Client: The target is a type II toxin-antitoxin system RelE/ParE family toxin from bacteria: MQVTIQLLSSAINDLLDARRFYEQQRNGLGAYFFDSIFADIDKLTLYAGCHPKYFGYYRMLAKKFPYAIYYKMNDTSVAVVWRILDMRRSPYKIKQLLP

The starting antibody Fv has a heavy chain (HC) and a light chain (LC), each numbered sequentially: VH: EVQLVQSGAEVKKPGSSVKVSCKASGGSFSNYAISWVRQAPGQGLEWMGGIDPLLDAANYAQKFQGRVTITADESTSTAYMELSSLRSEDTAVYYCARDEYYGVAPDIWGQGTLVTVSS VL: NFMLTQPHSVSESPGKTVTISCTRSSGNIGLDAVYWYQQRPGSAPTTVIYRDDERPSGVPDRFSGSIDSSSNSASLTISGLKTEDEADYYCQSLDQMYERAVFGGGTKLTVL

Backbone model:
């Protein structure tokens, strides 16, 4: 049975902030960022719960951008995405962003 | 601009240990992990493990679990790989590499360190 | 756990195009990023493709990478082949579920 994916408002805001950042780098790059990250999130329908944990969250690595998708399983059938963060951030700052 | 400079070649006896160093210069060490990859004579590349210095977390290939220890000193921008209980088949060039996925995706490589294990 | 399989050797004439394959034994090649390394004799490897199809600064655009989901493989293509391209080439992917790097066995490219 496939896993249902939910994004918290914090993860949505992470995506919007990153999209804005990449669009400022090059026209169209923000849209490419969105498409790429959502393709990564789609992988959770089959692979949620299989990733290693960091700071109490499962961490899935994005394929095309240096980002990580932090999520929890809300029972065995729902993956709740809490944050979508730049992996080159300080780990102490990442820990602070994950309650 | 980042360079990885490794310690010099070593000759070791079977049963002993070797510790290879890898010093980063010309860039930030704290934003990147370090991978260790070896290559036996005439053979391909073999991943041994890696470390993220900020997370203080190492991961190891199953083949080397229990014999390899990977550490880092963020203050000196230096990573270390120690391989114990050396055997003749451990004769290889040992590379460190900077990596953007916390030890699993090398992109900038050190010059290599030849370790020869002979009786 | 999966393996990456490359041909042992390939050869081609200067000016021509060569393609080196990298086939994943299980799971989907498209799930994790694929990297390509060039290693000349006596030298450390250097990265020529990262994240499937991106080139680091300084790598000529005659080097390209691609993914073919139907054959579960990645490919390195070198066009306008030069004698300096003679080297060993390795593919590598991630097994992020077990936090491991997986290397292909390598391909010796000869430029005749």
């Amino acid at each position: 049975m496939q896993v249902t994916i939910q994004l918290l408002s914090s993860a949505i805001n992470d995506l919007l902030d990153a999209r804005r950042f990449y669009e400022q780098q090059r026209n169209g790059l923000g849209a490419y960022f969105f498409d790429s990250i959502f393709a990564d999130i789609d992988k959770l329908t089959l692979y949620a719960g299989c990733h290693p944990k960091y700071f109490g969250y499962y961490r899935m690595l994005a394929k095309k951008f240096p980002y990580a998708i932090y999520y929890k399983m809300n029972d065995t059938s729902v993956a709740v995405v809490w944050r979508i963060l730049d992996m080159r951030r300080s780990p102490y700052k990442i820990k602070q962003l994950l309650p | 601009e980042v360079q990885l400079v490794q310690s010099g070649a070593e000759v070791k006896k079977p049963g002993s240990s070797v510790k290879v160093s890898c010093k980063a210069s010309g860039g930030s060490f704290s934003n990147y992990a370090i991978s260790w990859v070896r290559q036996a004579p005439g053979q391909g590349l073999e991943w041994m493990g890696g470390i993220d210095p900020l997370l203080d977390a190492a991961n190891y290939a199953q083949k080397f679990q229990g014999r390899v220890t990977i550490t880092a000193d963020e203050s000196t921008s230096t990573a270390y790989m120690e391989l114990s209980s050396l055997r003749s088949e451990d004769t290889a060039v040992y590379y460190c590499a900077r990596d953007e996925y916390y030890g699993v995706a090398p992109d900038i490589w050190g010059q290599g360190t030849l370790v020869t294990v002979s009786s | 756990n999966f393996m990456l399989t490359q041909p042992h050797s390939v050869s081609e004439s200067p000016g021509k195009t060569v393609t080196i394959s990298c086939t994943r034994s299980s799971g989907n090649i498209g799930l994790d990023a694929v990297y390509w390394y060039q290693q000349r004799p006596g030298s450390a490897p250097t990265t020529v493709i990262y994240r499937d199809d991106e080139r680091p600064s300084g790598v000529p655009d005659r080097f390209s990478g691609s993914i073919d989901s139907s054959s579960n493989s990645a490919s390195l293509t070198i066009s306008g082949l030069k004698t300096e391209d003679e080297a060993d080439y390795y593919c590598q992917s991630l097994d992020q579920m077990y936090e491991r790097a997986v290397f292909g066995g390598g391909t010796k490219l000869t430029v005749l």

Consultant: The structures and binding effects here may be plausible, but all are predicted rather than measured.

Client: What does LC R51Y do?

Consultant: It comes out behind the starting design in the prediction. LC Arg51, in CDR-L2, hydrogen-bonds to the backbone of target Lys63 and Lys64 and rests against Lys64 and Phe65. Tyrosine touches both lysines but makes none of those bonds. A new hydrogen bond from LC Glu54 to target Tyr32 apparently cannot compensate, so arginine stays.

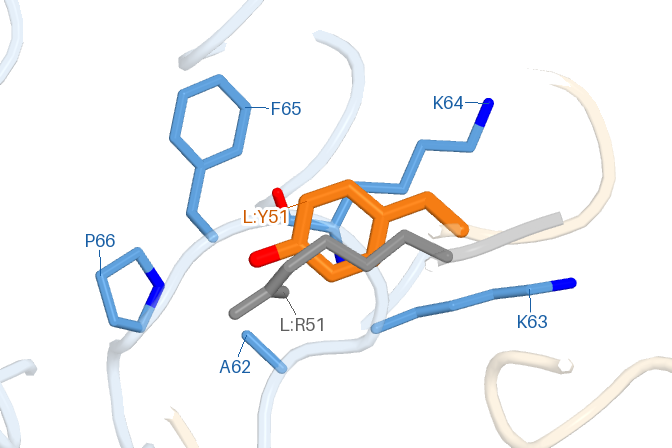
LC R51Y beside target Lys63, Lys64 and Phe65, with the old side chain gray, the new one orange and target residues blue. The close-ups each come from a single predicted structure, whose polar contacts are dashed; a bond that most other predictions lack is treated as absent in the text.

Client: How about HC D52E together with HC Y102V?

Consultant: The calculation favors the pair, which becomes the running best. HC Asp52 has no steady target contact, whereas the longer glutamate reaches target Arg59 for a salt bridge. In CDR-H3, valine gives up the tyrosine's packing and hydrogen bond with target Met87. The salt bridge may outweigh that loss, but neither replacement is tested alone.

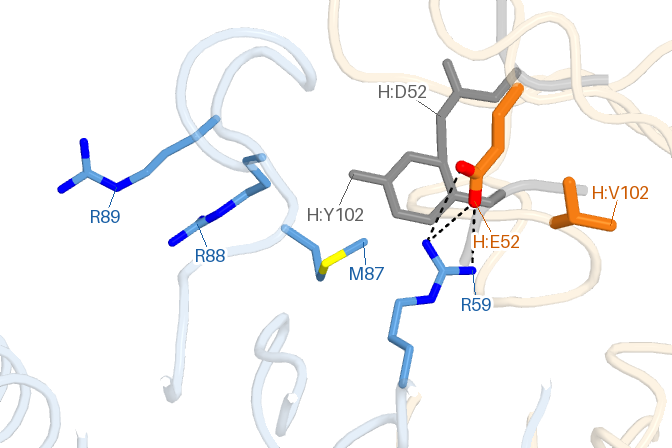
HC D52E and HC Y102V with target Arg59, Met87, Arg88 and Arg89.

Client: And LC G30D?

Consultant: This variant comes out ahead in the prediction and is carried forward. LC Gly30, in CDR-L1, hydrogen-bonds to target Lys63 through its backbone. Aspartate keeps that bond and adds a salt bridge to the same lysine, the likely source of the gain.

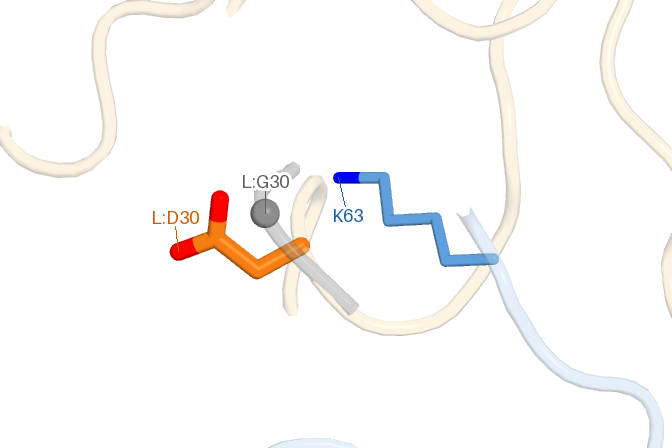
LC G30D next to target Lys63.

Client: What happens with HC L54V plus LC Y98L?

Consultant: The prediction puts it about level with the running best, so neither replacement is kept. At HC position 54, in CDR-H2, valine lies against target Pro91 just as leucine does. LC position 98, in CDR-L3, makes no lasting target contact with either side chain.

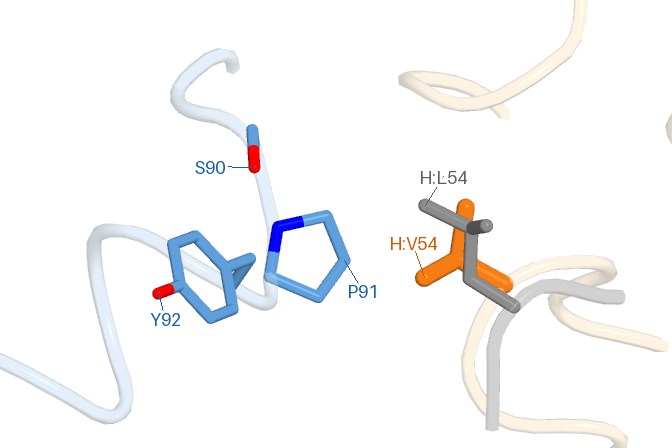
HC L54V near target Ser90, Pro91 and Tyr92.

Client: What about LC I29V with LC D52G?

Consultant: They are strongly disfavored by the calculation, and both are dropped. LC Ile29 only grazes target Lys63, while LC Asp52 forms a salt bridge with it. The variant cannot be placed on the target with confidence, so its contacts are unknown. Losing the salt bridge is a reasonable suspect, though the two effects cannot be separated.

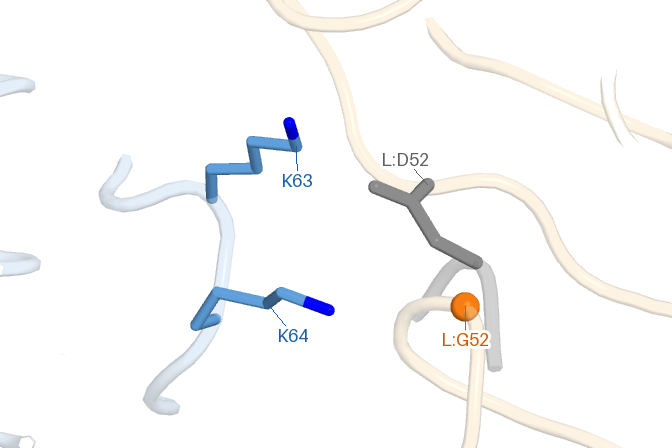
LC D52G with target Lys63 and Lys64.

Client: How does LC Q96E fare?

Consultant: It falls far behind in the prediction. LC Gln96, in CDR-L3, sits against target His51 and Leu61 and hydrogen-bonds to the Leu61 backbone. Glutamate gains a salt bridge to target Lys43 and a hydrogen bond to His51, but lets go of Leu61. Glutamine's amide can donate a hydrogen bond and a carboxylate cannot, which may be why glutamine suits this spot.

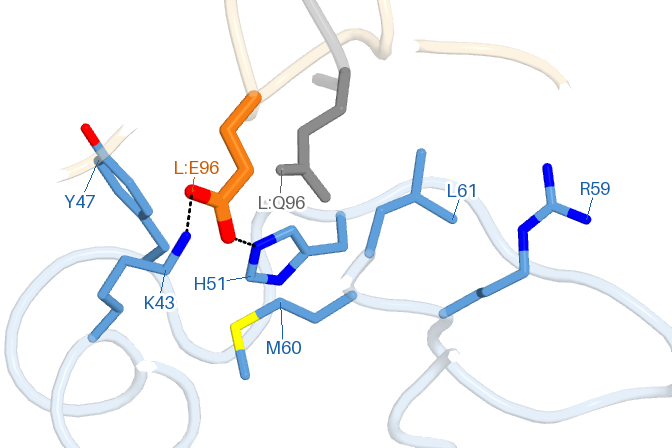
LC Q96E among target Lys43, His51 and Leu61.

Client: Suppose HC V102Y is combined with LC D30Q?

Consultant: The calculation disfavors that, and the running best stands. LC Gln30 keeps the backbone hydrogen bond to target Lys63 but loses the salt bridge, and LC Arg51 slips off target Phe65. The restored HC tyrosine, like the valine, finds no steady contact here. Given the result for LC G30D, the missing charge is the likelier cause.

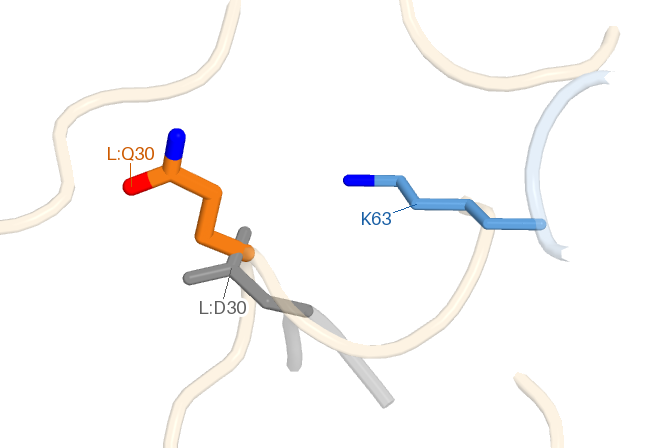
LC D30Q beside target Lys63.

Client: What is the effect of LC A33Y?

Consultant: It comes out far behind in the prediction. LC Ala33, in CDR-L1, nestles against target Lys63. Tyrosine touches both Lys63 and Lys64, but LC Arg51 loses a hydrogen bond to each, along with its packing against Lys64. The large ring probably crowds that arrangement, so alanine stays.

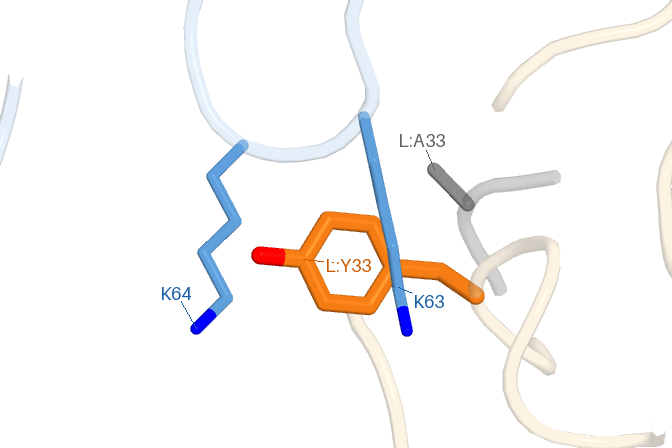
LC A33Y with target Lys63 and Lys64.

Client: And HC I34Y?

Consultant: This one is disfavored by the calculation and left out. Neither isoleucine nor tyrosine at this CDR-H1 position holds a contact with the target, so the contacts do not explain the result.

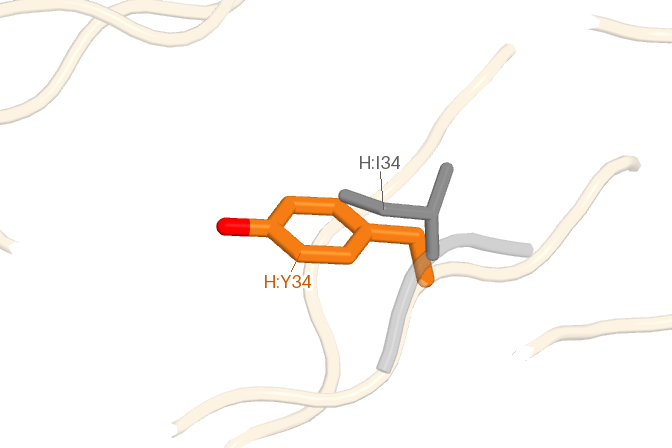
HC I34Y, with no target residue near enough to be drawn.

Client: Where does LC D53N land?

Consultant: Behind the running best in the prediction. LC Asp53, in CDR-L2, makes a salt bridge with target Lys64, and asparagine offers only a hydrogen bond. The two side chains are nearly the same size, which points to the charge as the useful feature.

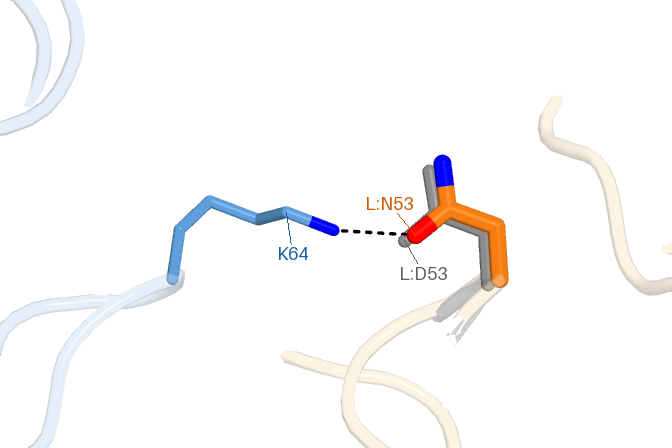
LC D53N next to target Lys64.

Client: What about HC L54V paired with HC V104G?

Consultant: The pair is favored by the calculation and becomes the running best. HC Val54 now touches target Tyr92 as well as Pro91, where leucine meets only the proline. HC position 104, in CDR-H3, has no steady contact before or after. Since HC L54V comes out level in its earlier pairing, the glycine may contribute, perhaps through the loop's shape, but no variant isolates it.

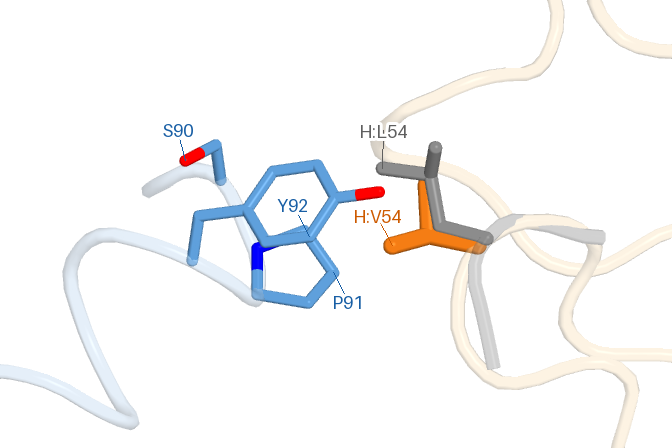
HC L54V alongside target Ser90, Pro91 and Tyr92.

Client: How does LC E54N compare?

Consultant: It comes out ahead in the prediction and is kept. LC Glu54 pairs with target Lys64 in the starting design, but has no stable contact in the running best, and neither does asparagine. Nearby, LC Asp52 gains packing against target Lys63, while LC Arg51 loses the hydrogen bond from its backbone to Lys64. These mixed shifts do not clearly explain the gain.

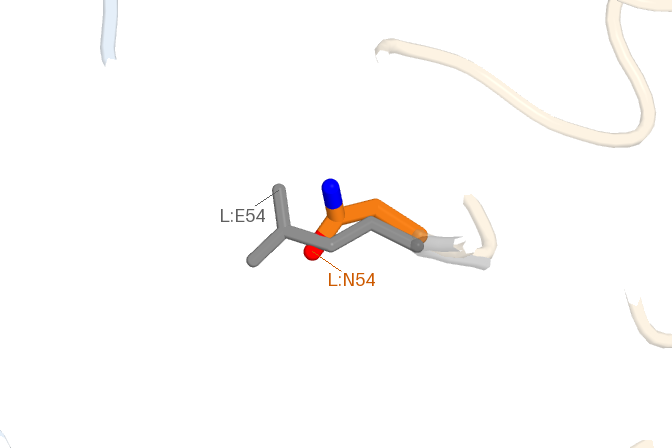
LC E54N, with no target residue close enough to show.

Client: What do LC Q96F and LC E99Y do together?

Consultant: The calculation disfavors them heavily, so neither is adopted. LC Phe96 lies against target Tyr47 and His51 but loses glutamine's hold on Leu61. LC Tyr99 trades a hydrogen bond to target Tyr54 for one to the Arg59 backbone, and spreads from Pro52 onto Tyr54 and Leu61.

The HC contacts also rearrange, with gains at target Arg88, Arg59 and Tyr54 and losses at Pro91, Pro66 and Met87. As with LC Q96E, the lost Leu61 backbone bond may matter, though either replacement could be responsible.

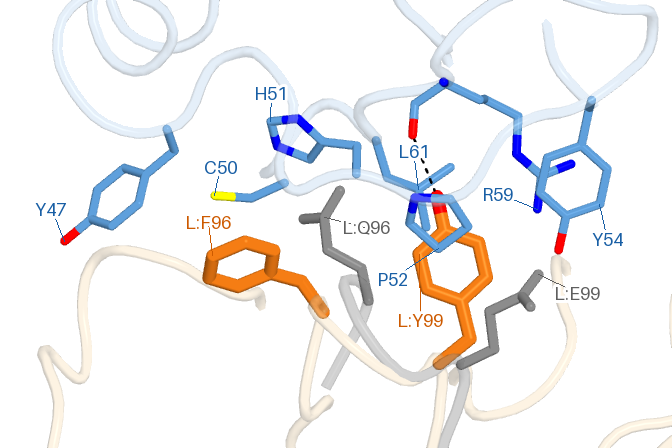
LC Q96F and LC E99Y among target Tyr47, His51, Pro52, Tyr54, Arg59 and Leu61.

Client: And LC M97S?

Consultant: The prediction places it behind the running best. LC Met97, in CDR-L3, leans on target Cys50, whereas serine hydrogen-bonds to that residue's backbone. LC Leu31 gains a backbone hydrogen bond to target Lys43, but LC Gln96 loses its packing against His51. Nonpolar bulk seems to be worth more here than the added polar bonds.

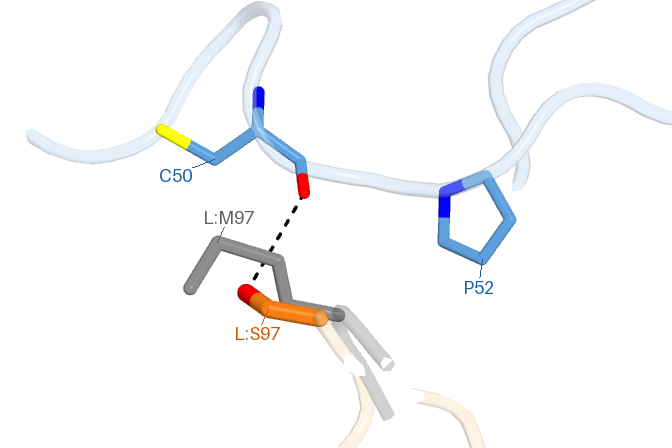
LC M97S near target Cys50 and Pro52.

Client: What does LC D53Y give?

Consultant: It is disfavored by the calculation, so aspartate remains. Tyrosine rests against target Lys64 in place of the salt bridge, and LC Asp52 loses its packing on that lysine. Together with LC D53N, this suggests that neither a neutral polar group nor a ring substitutes for the negative charge.

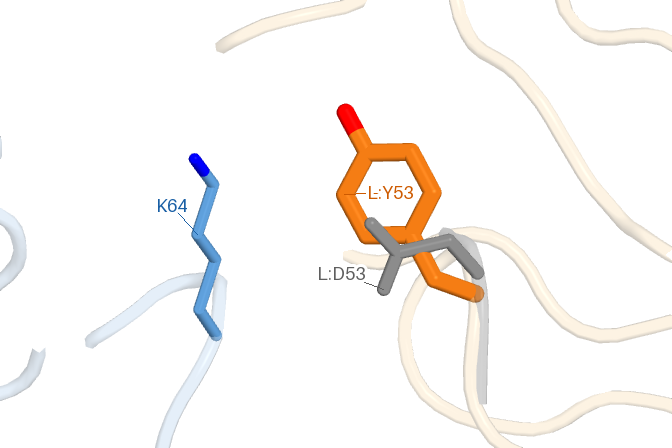
LC D53Y beside target Lys64.

Client: Which design is best overall?

Consultant: The one carrying HC D52E, L54V, Y102V and V104G with LC G30D and E54N. It comes out far ahead of the start in the prediction, with a confidently modelled interface. Its sequence is: VH: EVQLVQSGAEVKKPGSSVKVSCKASGGSFSNYAISWVRQAPGQGLEWMGGIEPVLDAANYAQKFQGRVTITADESTSTAYMELSSLRSEDTAVYYCARDEYVGGAPDIWGQGTLVTVSS VL: NFMLTQPHSVSESPGKTVTISCTRSSGNIDLDAVYWYQQRPGSAPTTVIYRDDNRPSGVPDRFSGSIDSSSNSASLTISGLKTEDEADYYCQSLDQMYERAVFGGGTKLTVL

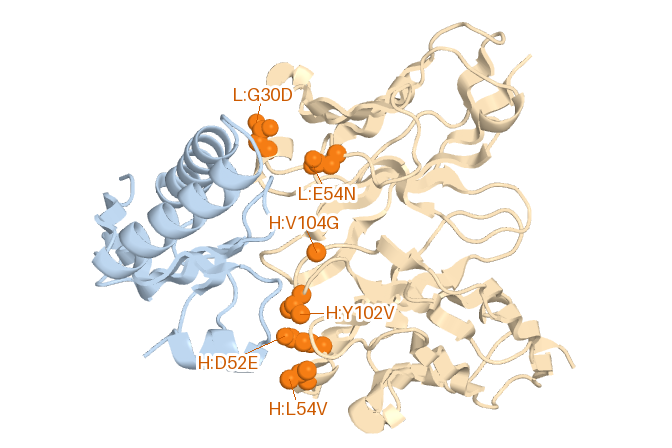
The whole final complex, with the target pale blue, the binder pale orange and the side chains that differ from the start as orange spheres.

Client: So what does this target want from a binder?

Consultant: The predictions favor acidic side chains around target Lys63 and Lys64. LC Asp52 and Asp53 supply the salt bridges in the final model, and LC Asp30 is favored too, although its bridge does not persist there. Beside them, LC Arg51 bonds to the target backbone, and the small LC Ala33 appears to leave it room. An acid is not preferred everywhere, since LC position 54 does better with asparagine.

In CDR-L3, the calculation favors the amide of LC Gln96 at the target Leu61 backbone and the nonpolar LC Met97 on Cys50. The HC mainly provides packing: Val54 and Leu55 around target Pro91, and Tyr101 and Val102 on target Met87.

The changes to avoid, by these predictions, are neutralizing the aspartates near the two lysines, putting tyrosine at LC position 33 or 51 or HC position 34, and trading away the contacts of LC Gln96 or Met97, even for new ones.